The target was a VRR-NUC domain-containing protein from Cytophagales, possibly just one domain of it.

Target sequence: MNALQHLNALADQRKAERSPNFPAKLIPKSKYNDRDANGLTTAIIACIELHGGYAVRINTQGQYNEKLGRWTKSQTRKGTADVHAVLNGQHLSIEVKVSKDRLSDDQRKTAYLVEKAGGRYYVARDFEAFWQWFTAQFLIKSSAYSSCA

Starting minibinder: NELEKLKELLLEELEKSPIPDFKELVKAIKKAGLSDKKLKKVAKIIFNEDEKGEKEAVEKIKEILQ

In silico complex, binder last:
Amino acid sequence: MNALQHLNALADQRKAERSPNFPAKLIPKSKYNDRDANGLTTAIIACIELHGGYAVRINTQGQYNEKLGRWTKSQTRKGTADVHAVLNGQHLSIEVKVSKDRLSDDQRKTAYLVEKAGGRYYVARDFEAFWQWFTAQFLIKSSAYSSCA
Amino acid sequence: NELEKLKELLLEELEKSPIPDFKELVKAIKKAGLSDKKLKKVAKIIFNEDEKGEKEAVEKIKEILQ
């Protein structure tokens, strides 16, 4: 079972546990994917949350302002990762790079500062690689699973 | 009566949610005539908890209930 299949199974198990009286056939099955940056980001956040963590998508790109008729910059610090999370007291900064793009200078500086401060910085290019890294950090002994999850 | 049973279960799921805006939907769902198709759409939104805000989910459900 590949990493995305495992994620879908965990998510579906959690839905069933949350709603035991709801007809299981009517609960939609999870279909996480990593075909683009949005899909990968969504899968990563779901993975962290299913393991008892807190995760949030960070708008690093700014947005179009219709009243001004132009793009406005994000208010985040340059180089901020696409996802910020806490799991078992550990800060995680996860940059989503589904393409072969290199980290910017600001992103490389952010990675250094996050790690120096005791956080973990990870560049996720696909979900399989993220899953291998994630399990090595947090689930290497699955019997020691956090009570928070 | 099967449809009404499913509607009742869906209302229970909304009332369990800690999300305050979902509670306002209980009134709208009781009021709306719901087909099997509409109930399945609402269930997809309720059970598909992505990181997006609850207000988007509430607005999508309101659109389905029109």

All structures and changes in binding described here were computed, and none was measured in the lab.

The first step made L10V+F47W in the binder. L10, in helix 1, had touched target F22, while F47, in helix 3, lay against target K15, S19, F22, I27 and P28. The pair ranked better and became the current lead. V10 still met target F22, W47 added target R18 to its neighbors, and binder E13 gained a salt bridge to that arginine. The broader ring may have covered the patch more fully, though the two effects could not be separated.

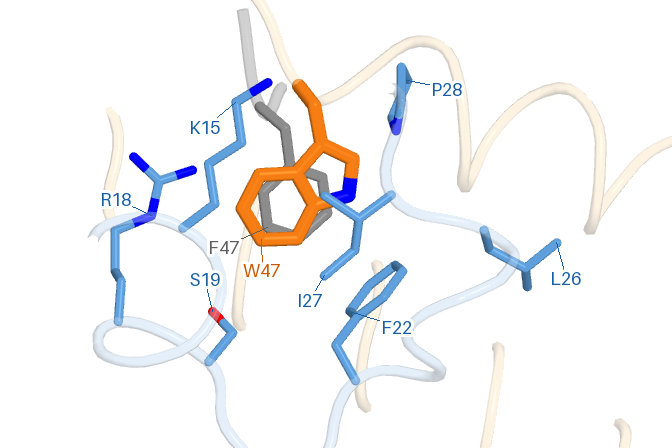
F47W beside target K15, R18, F22 and P28, with the old side chain gray, the new one orange and target residues blue. The close-ups each come from a single predicted structure, whose polar contacts are dashed; the text counts only contacts that most of the models share.

Next came E13D+A43S+E49S. Binder E13 had the salt bridge to target R18 and a hydrogen bond to S19, and A43 rested on target F22. Binder E49 contacted target K15, S30 and Y32, pairing its charge with the lysine. The variant ranked far worse, with no reliable bound structure. A shorter acid, a hydroxyl beside a nonpolar ring and a lost charge were all plausible causes.

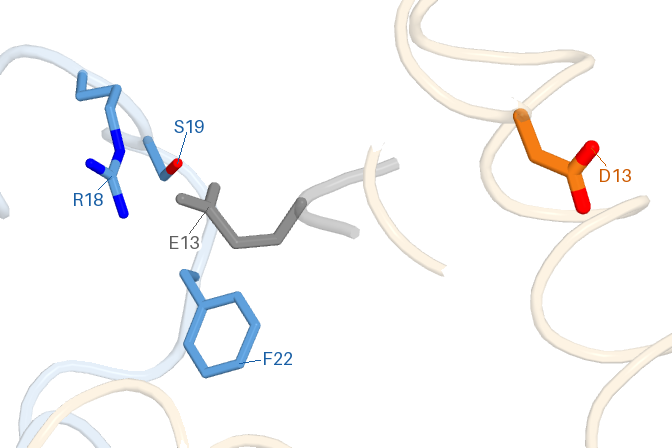
E13D overlaid on the earlier pose, near target R18, S19 and F22.

In D21T+A43F+W47F, binder D21 had no lasting target contact, A43 faced target F22, and W47 covered the patch from target K15 to P28. The combination was predicted to weaken binding greatly, and its placement was uncertain. Phenylalanine had already fitted at 47 in the starting design, so crowding at 43 seemed a likelier cause.

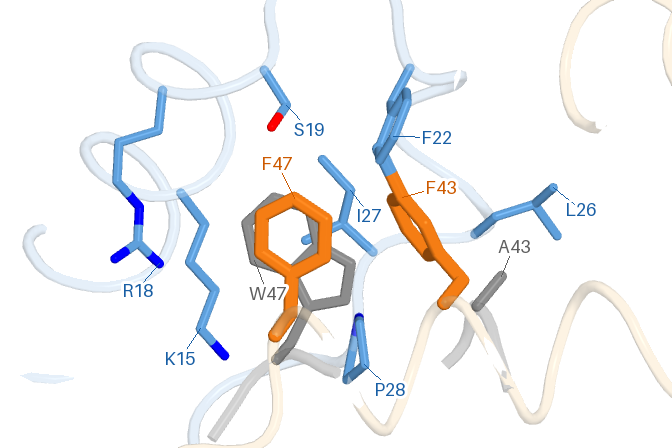
W47F and A43F with target K15, F22, I27 and P28.

I29V+N48L altered binder residues in helices 2 and 3, neither in regular contact with the target. Predicted affinity decreased sharply, and no dependable pose emerged. The contacts offered no explanation.

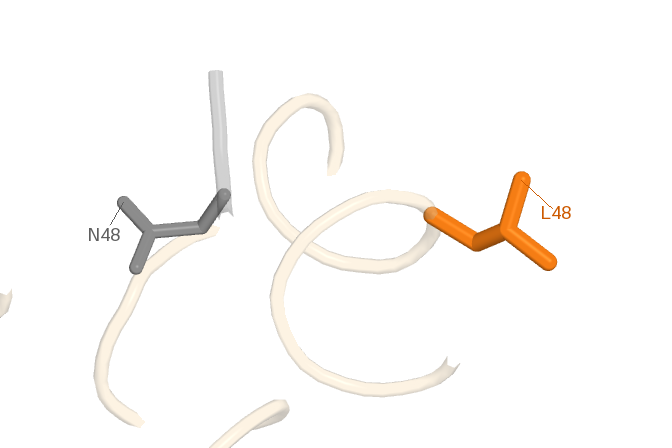
N48L overlaid on the earlier pose, with no target residue near enough to draw.

The following step was L9E+A43F+D50N. Binder L9 had leaned on target N21 and F22, A43 on target F22, and D50 on target T42. The result was computed to be highly unfavorable and could not be docked with confidence. A charge and a bulky ring introduced around the same target phenylalanine may have spoiled its packing.

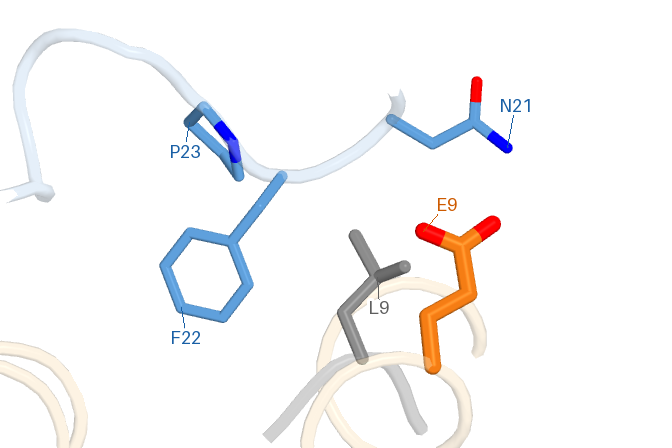
L9E overlaid on the earlier pose, beside target N21, F22 and P23.

V42I+W47F+N48L changed helix 3, where W47 occupied the patch around target F22 and I27, and V42 and N48 made no sustained target contact. This variant ranked better and took over as the current lead. In a shifted pose, F47 touched target K15, S19, F22, I27 and P28, while L48 and binder K44 both reached target P28. I42 stayed off the interface. Leucine against a proline ring was a plausible hydrophobic gain, but N48L had also been in the much poorer I29V variant, and no single replacement could be credited.

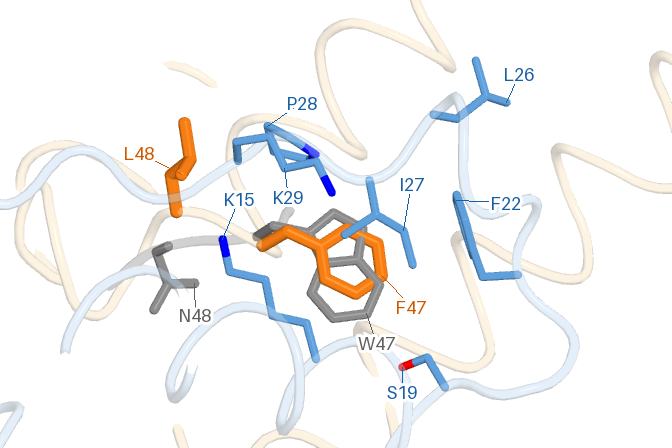
W47F and N48L with target K15, F22, I27 and P28.

L9E+V10L+D36F followed. Binder L9 had covered target N21, F22 and P23, V10 touched target F22, and D36 had no consistent partner on the target. The set was predicted to be harmful. The pose moved, E9 kept only target P23, and L10 met target F22 and L26. Binder E2 gained a salt bridge to target K25, but the hydrogen bonds to target S19 and R18 disappeared, and F36 found no contact. Glutamate was probably a poor substitute for leucine on this largely nonpolar surface.

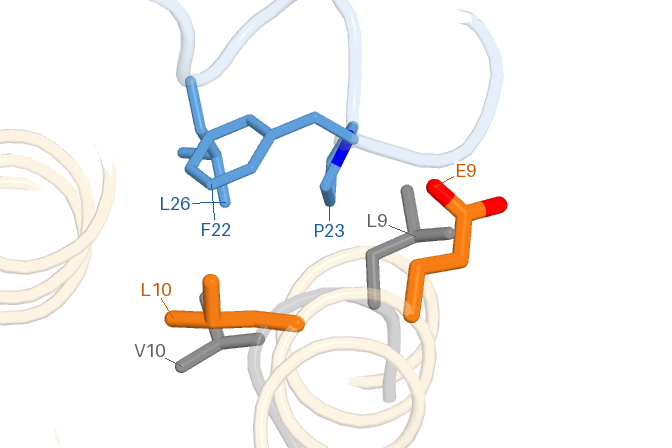
L9E and V10L near target F22, P23 and L26, with the old binder overlaid on the new pose.

E13R+E51P replaced two binder glutamates. E13 had hydrogen-bonded to target S19 and touched F22, while E51 lay along target S30, K31 and Y32 and hydrogen-bonded to the K31 backbone. The design ranked much worse and had no trustworthy pose. Arginine near target R18 may have been repelled, and proline would have removed the polar side chain at 51 while restricting the backbone.

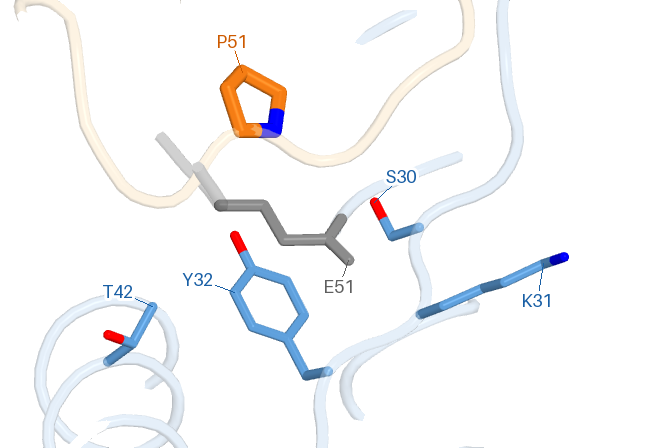
E51P overlaid on the earlier pose, by target S30, K31 and Y32.

V10L was then tried alone, at a binder position touching target F22. It was predicted to be harmless, ranking about level with the current lead, which was kept. L10 retained that contact, and binder L6 picked up target F22 and L26. Either aliphatic side chain apparently served here.

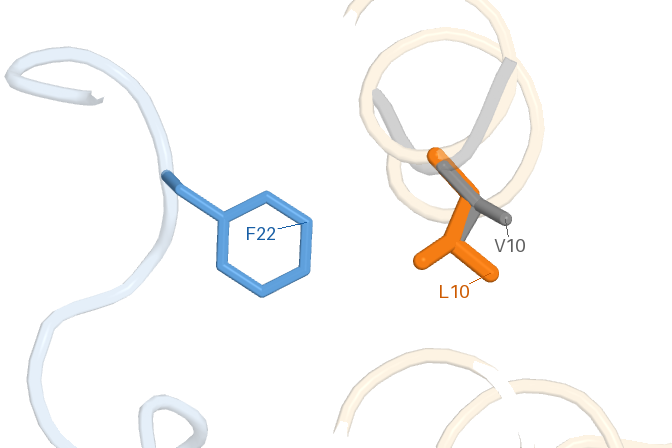
V10L next to target F22.

With L9I+L48F, the residues replaced were binder L9, against target N21, F22 and P23, and L48, against target P28. Predicted affinity fell steeply, leaving no credible bound model. Both replacements were hydrophobic, which suggested that shape mattered at one or both sites.

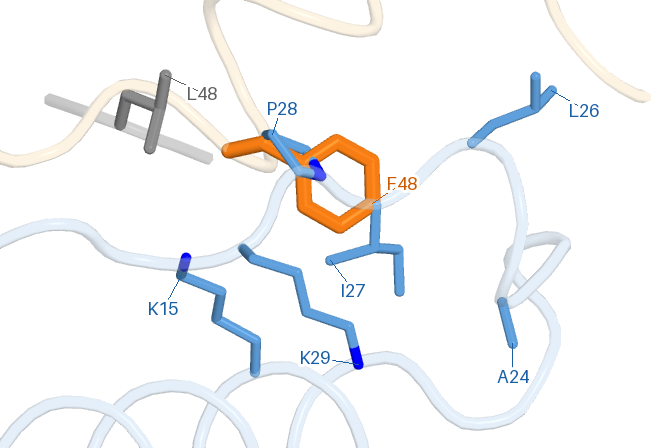
L48F overlaid on the earlier pose, near target I27, P28 and K29.

K44R+F47L+L48R reworked helix 3. Binder K44 and L48 had both touched target P28, and F47 spanned target K15, S19, F22, I27 and P28. The changes were computed to be strongly unfavorable. R44 moved to target L26 and R48 stayed on P28, but L47 reached only target F22 and I27. Binder E51 also lost its hydrogen bond to target K31. Leucine seemed too small to replace the ring, although the arginines may have contributed.

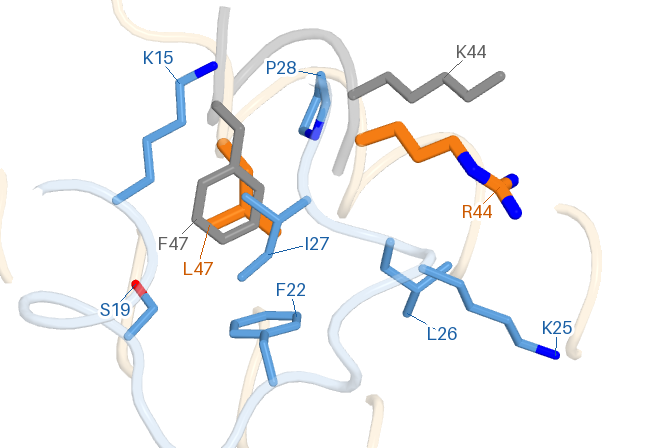
F47L and K44R with target F22, L26, I27 and P28.

F47N changed only that binder ring, which had sat among target K15, S19, F22, I27 and P28. It was predicted to weaken binding severely, and the complex became uncertain. This lone replacement pointed to 47 as an anchor, since a small polar amide would leave the nonpolar patch poorly covered.

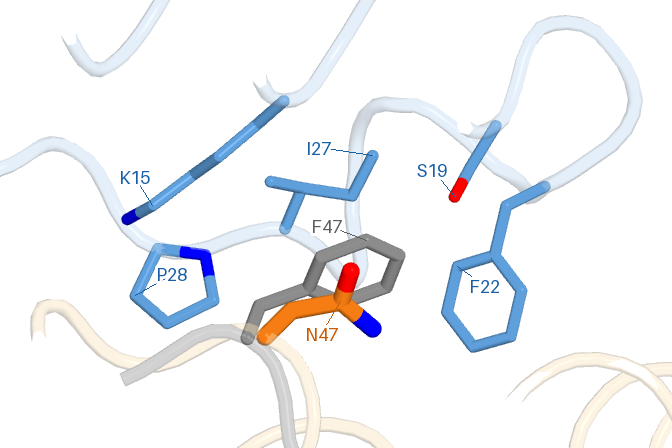
F47N among target K15, S19, F22, I27 and P28.

A43Y+F47Y put tyrosines in place of binder A43, which touched target F22, and F47, which touched the same ring and its surroundings. The pair ranked far below the current lead, without a convincing pose. Position 43 may have lacked room, or the hydroxyl at 47 may have lacked a partner.

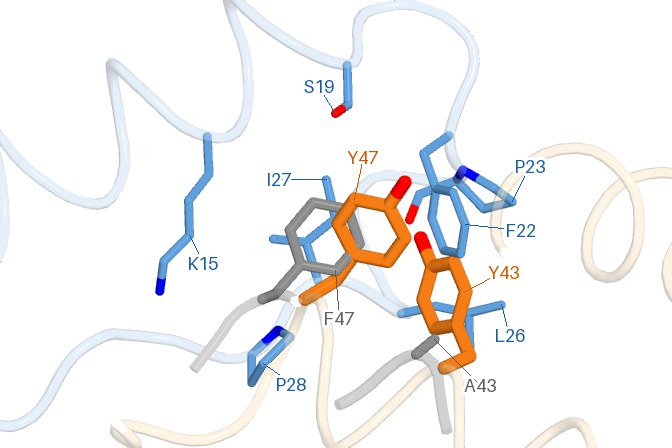
F47Y and A43Y overlaid on the earlier pose, around target F22, L26, I27 and P28.

Another step combined L9F+V10L+L48N. Binder L9 had contacted target N21, F22 and P23, V10 target F22, and L48 target P28. A large decrease in affinity was predicted, and no binding mode was well supported. As V10L alone had been neutral, extra bulk at 9 or the loss of leucine at 48 was the likelier cause.

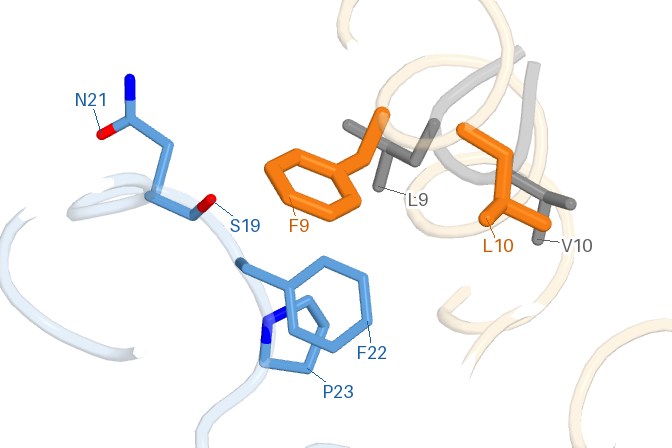
L9F and V10L near target N21, F22 and P23.

V10L+L48G involved the binder valine on target F22 and the leucine on target P28. It was predicted to be very harmful. L10 kept its contact, but G48 had none, and binder E51 left target S30 and K31 for target I45 and R57. Given the neutral result for V10L, glycine was probably responsible, both by uncovering the proline and by loosening the helix.

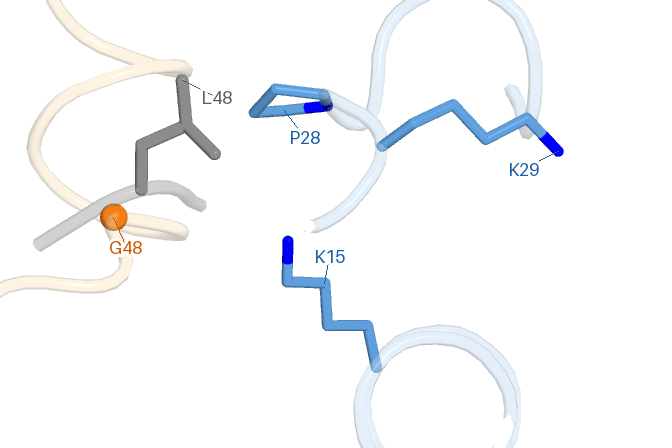
L48G near target K15, P28 and K29.

F22Y altered the binder's own F22, a helix 2 residue with no persistent target contact. The replacement was predicted to be helpful and was carried into the current lead. Y22 also stayed clear of the target, so contacts did not explain the gain.

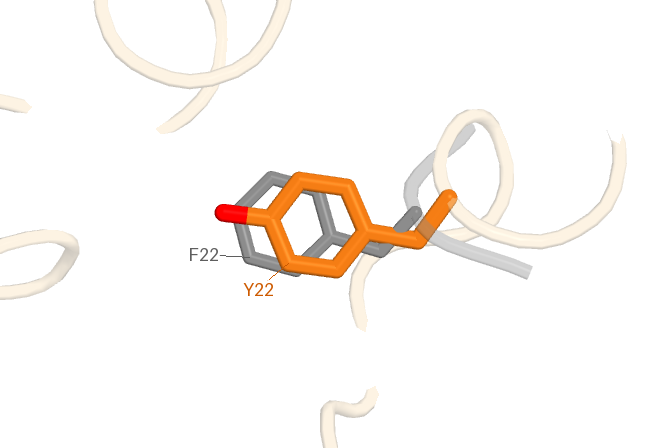
Binder F22Y, with no target residue near enough to draw.

In F47Y+E51D, binder F47 had filled the patch around target F22 and I27, and E51 had hydrogen-bonded to the target K31 backbone. The variant ranked far worse, its position on the target unresolved. A buried hydroxyl could again have been costly, or aspartate may have been too short to reach the backbone.

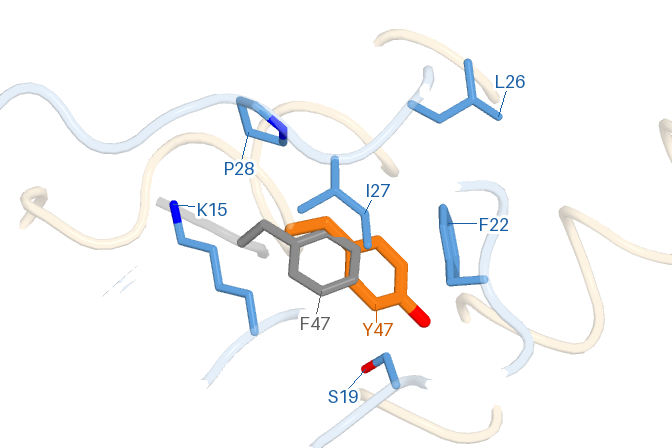
F47Y overlaid on the earlier pose, with target K15, F22, I27 and P28.

V10L+P20K+E54P changed binder V10, on target F22, along with P20 in helix 2 and E54 in helix 4, neither of which regularly met the target. It was computed to be very unfavorable and yielded no reliable complex. Removing one proline and placing another in a helix may have disturbed the binder's fold.

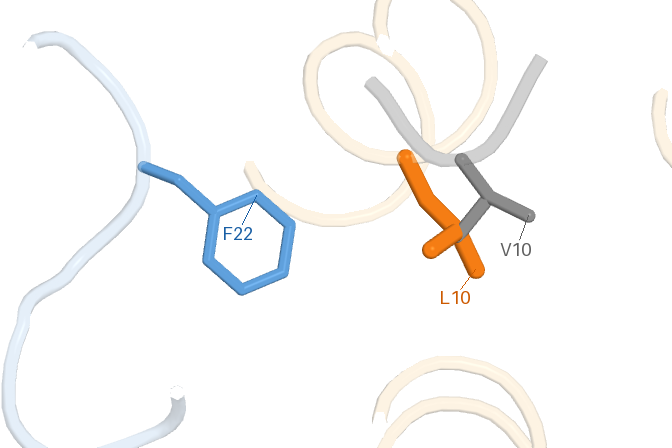
V10L beside target F22.

The best design overall carried L10V+F22Y+V42I+N48L. It ranked far better than the start and had a confidently predicted interface.

Final minibinder: NELEKLKELVLEELEKSPIPDYKELVKAIKKAGLSDKKLKKIAKIIFLEDEKGEKEAVEKIKEILQ

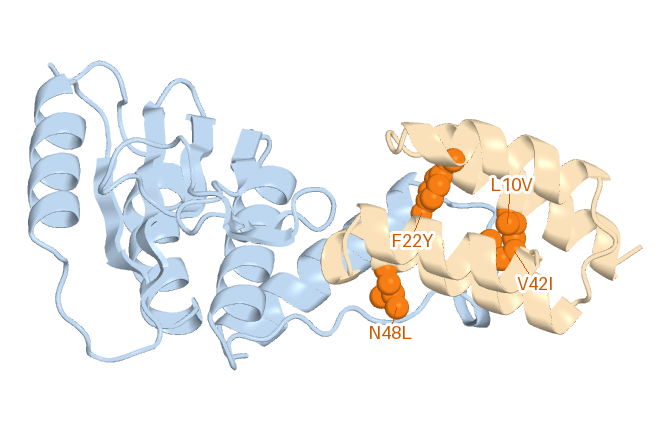
The final complex, with the target pale blue, the binder pale orange and side chains that differ from the start as orange spheres.

The predictions favored a binder that fitted nonpolar side chains around the target loop residues F22, P23, I27 and P28. The clearest need was a large hydrophobic ring at binder 47, either phenylalanine or tryptophan, while asparagine and the combinations containing leucine or tyrosine there fared badly. Around target F22, the preferred binder residues were leucine at 9, valine or leucine at 10, and a small alanine at 43. Leucine at binder 48 covered target P28, with K44 alongside and K40 on target L26. At the polar edges, binder E13 hydrogen-bonded to target S19, and binder K16 and E51 to the backbones of target R18 and K31. Away from the interface, tyrosine was favored at binder 22.

The choices to avoid were a charge at binder 9, bulk at 43, glycine at 48, shortening or replacing the glutamates at 13 and 51, and new prolines in helices. Most of these appeared only in combinations, so they were less certain than the predicted cost of F47N.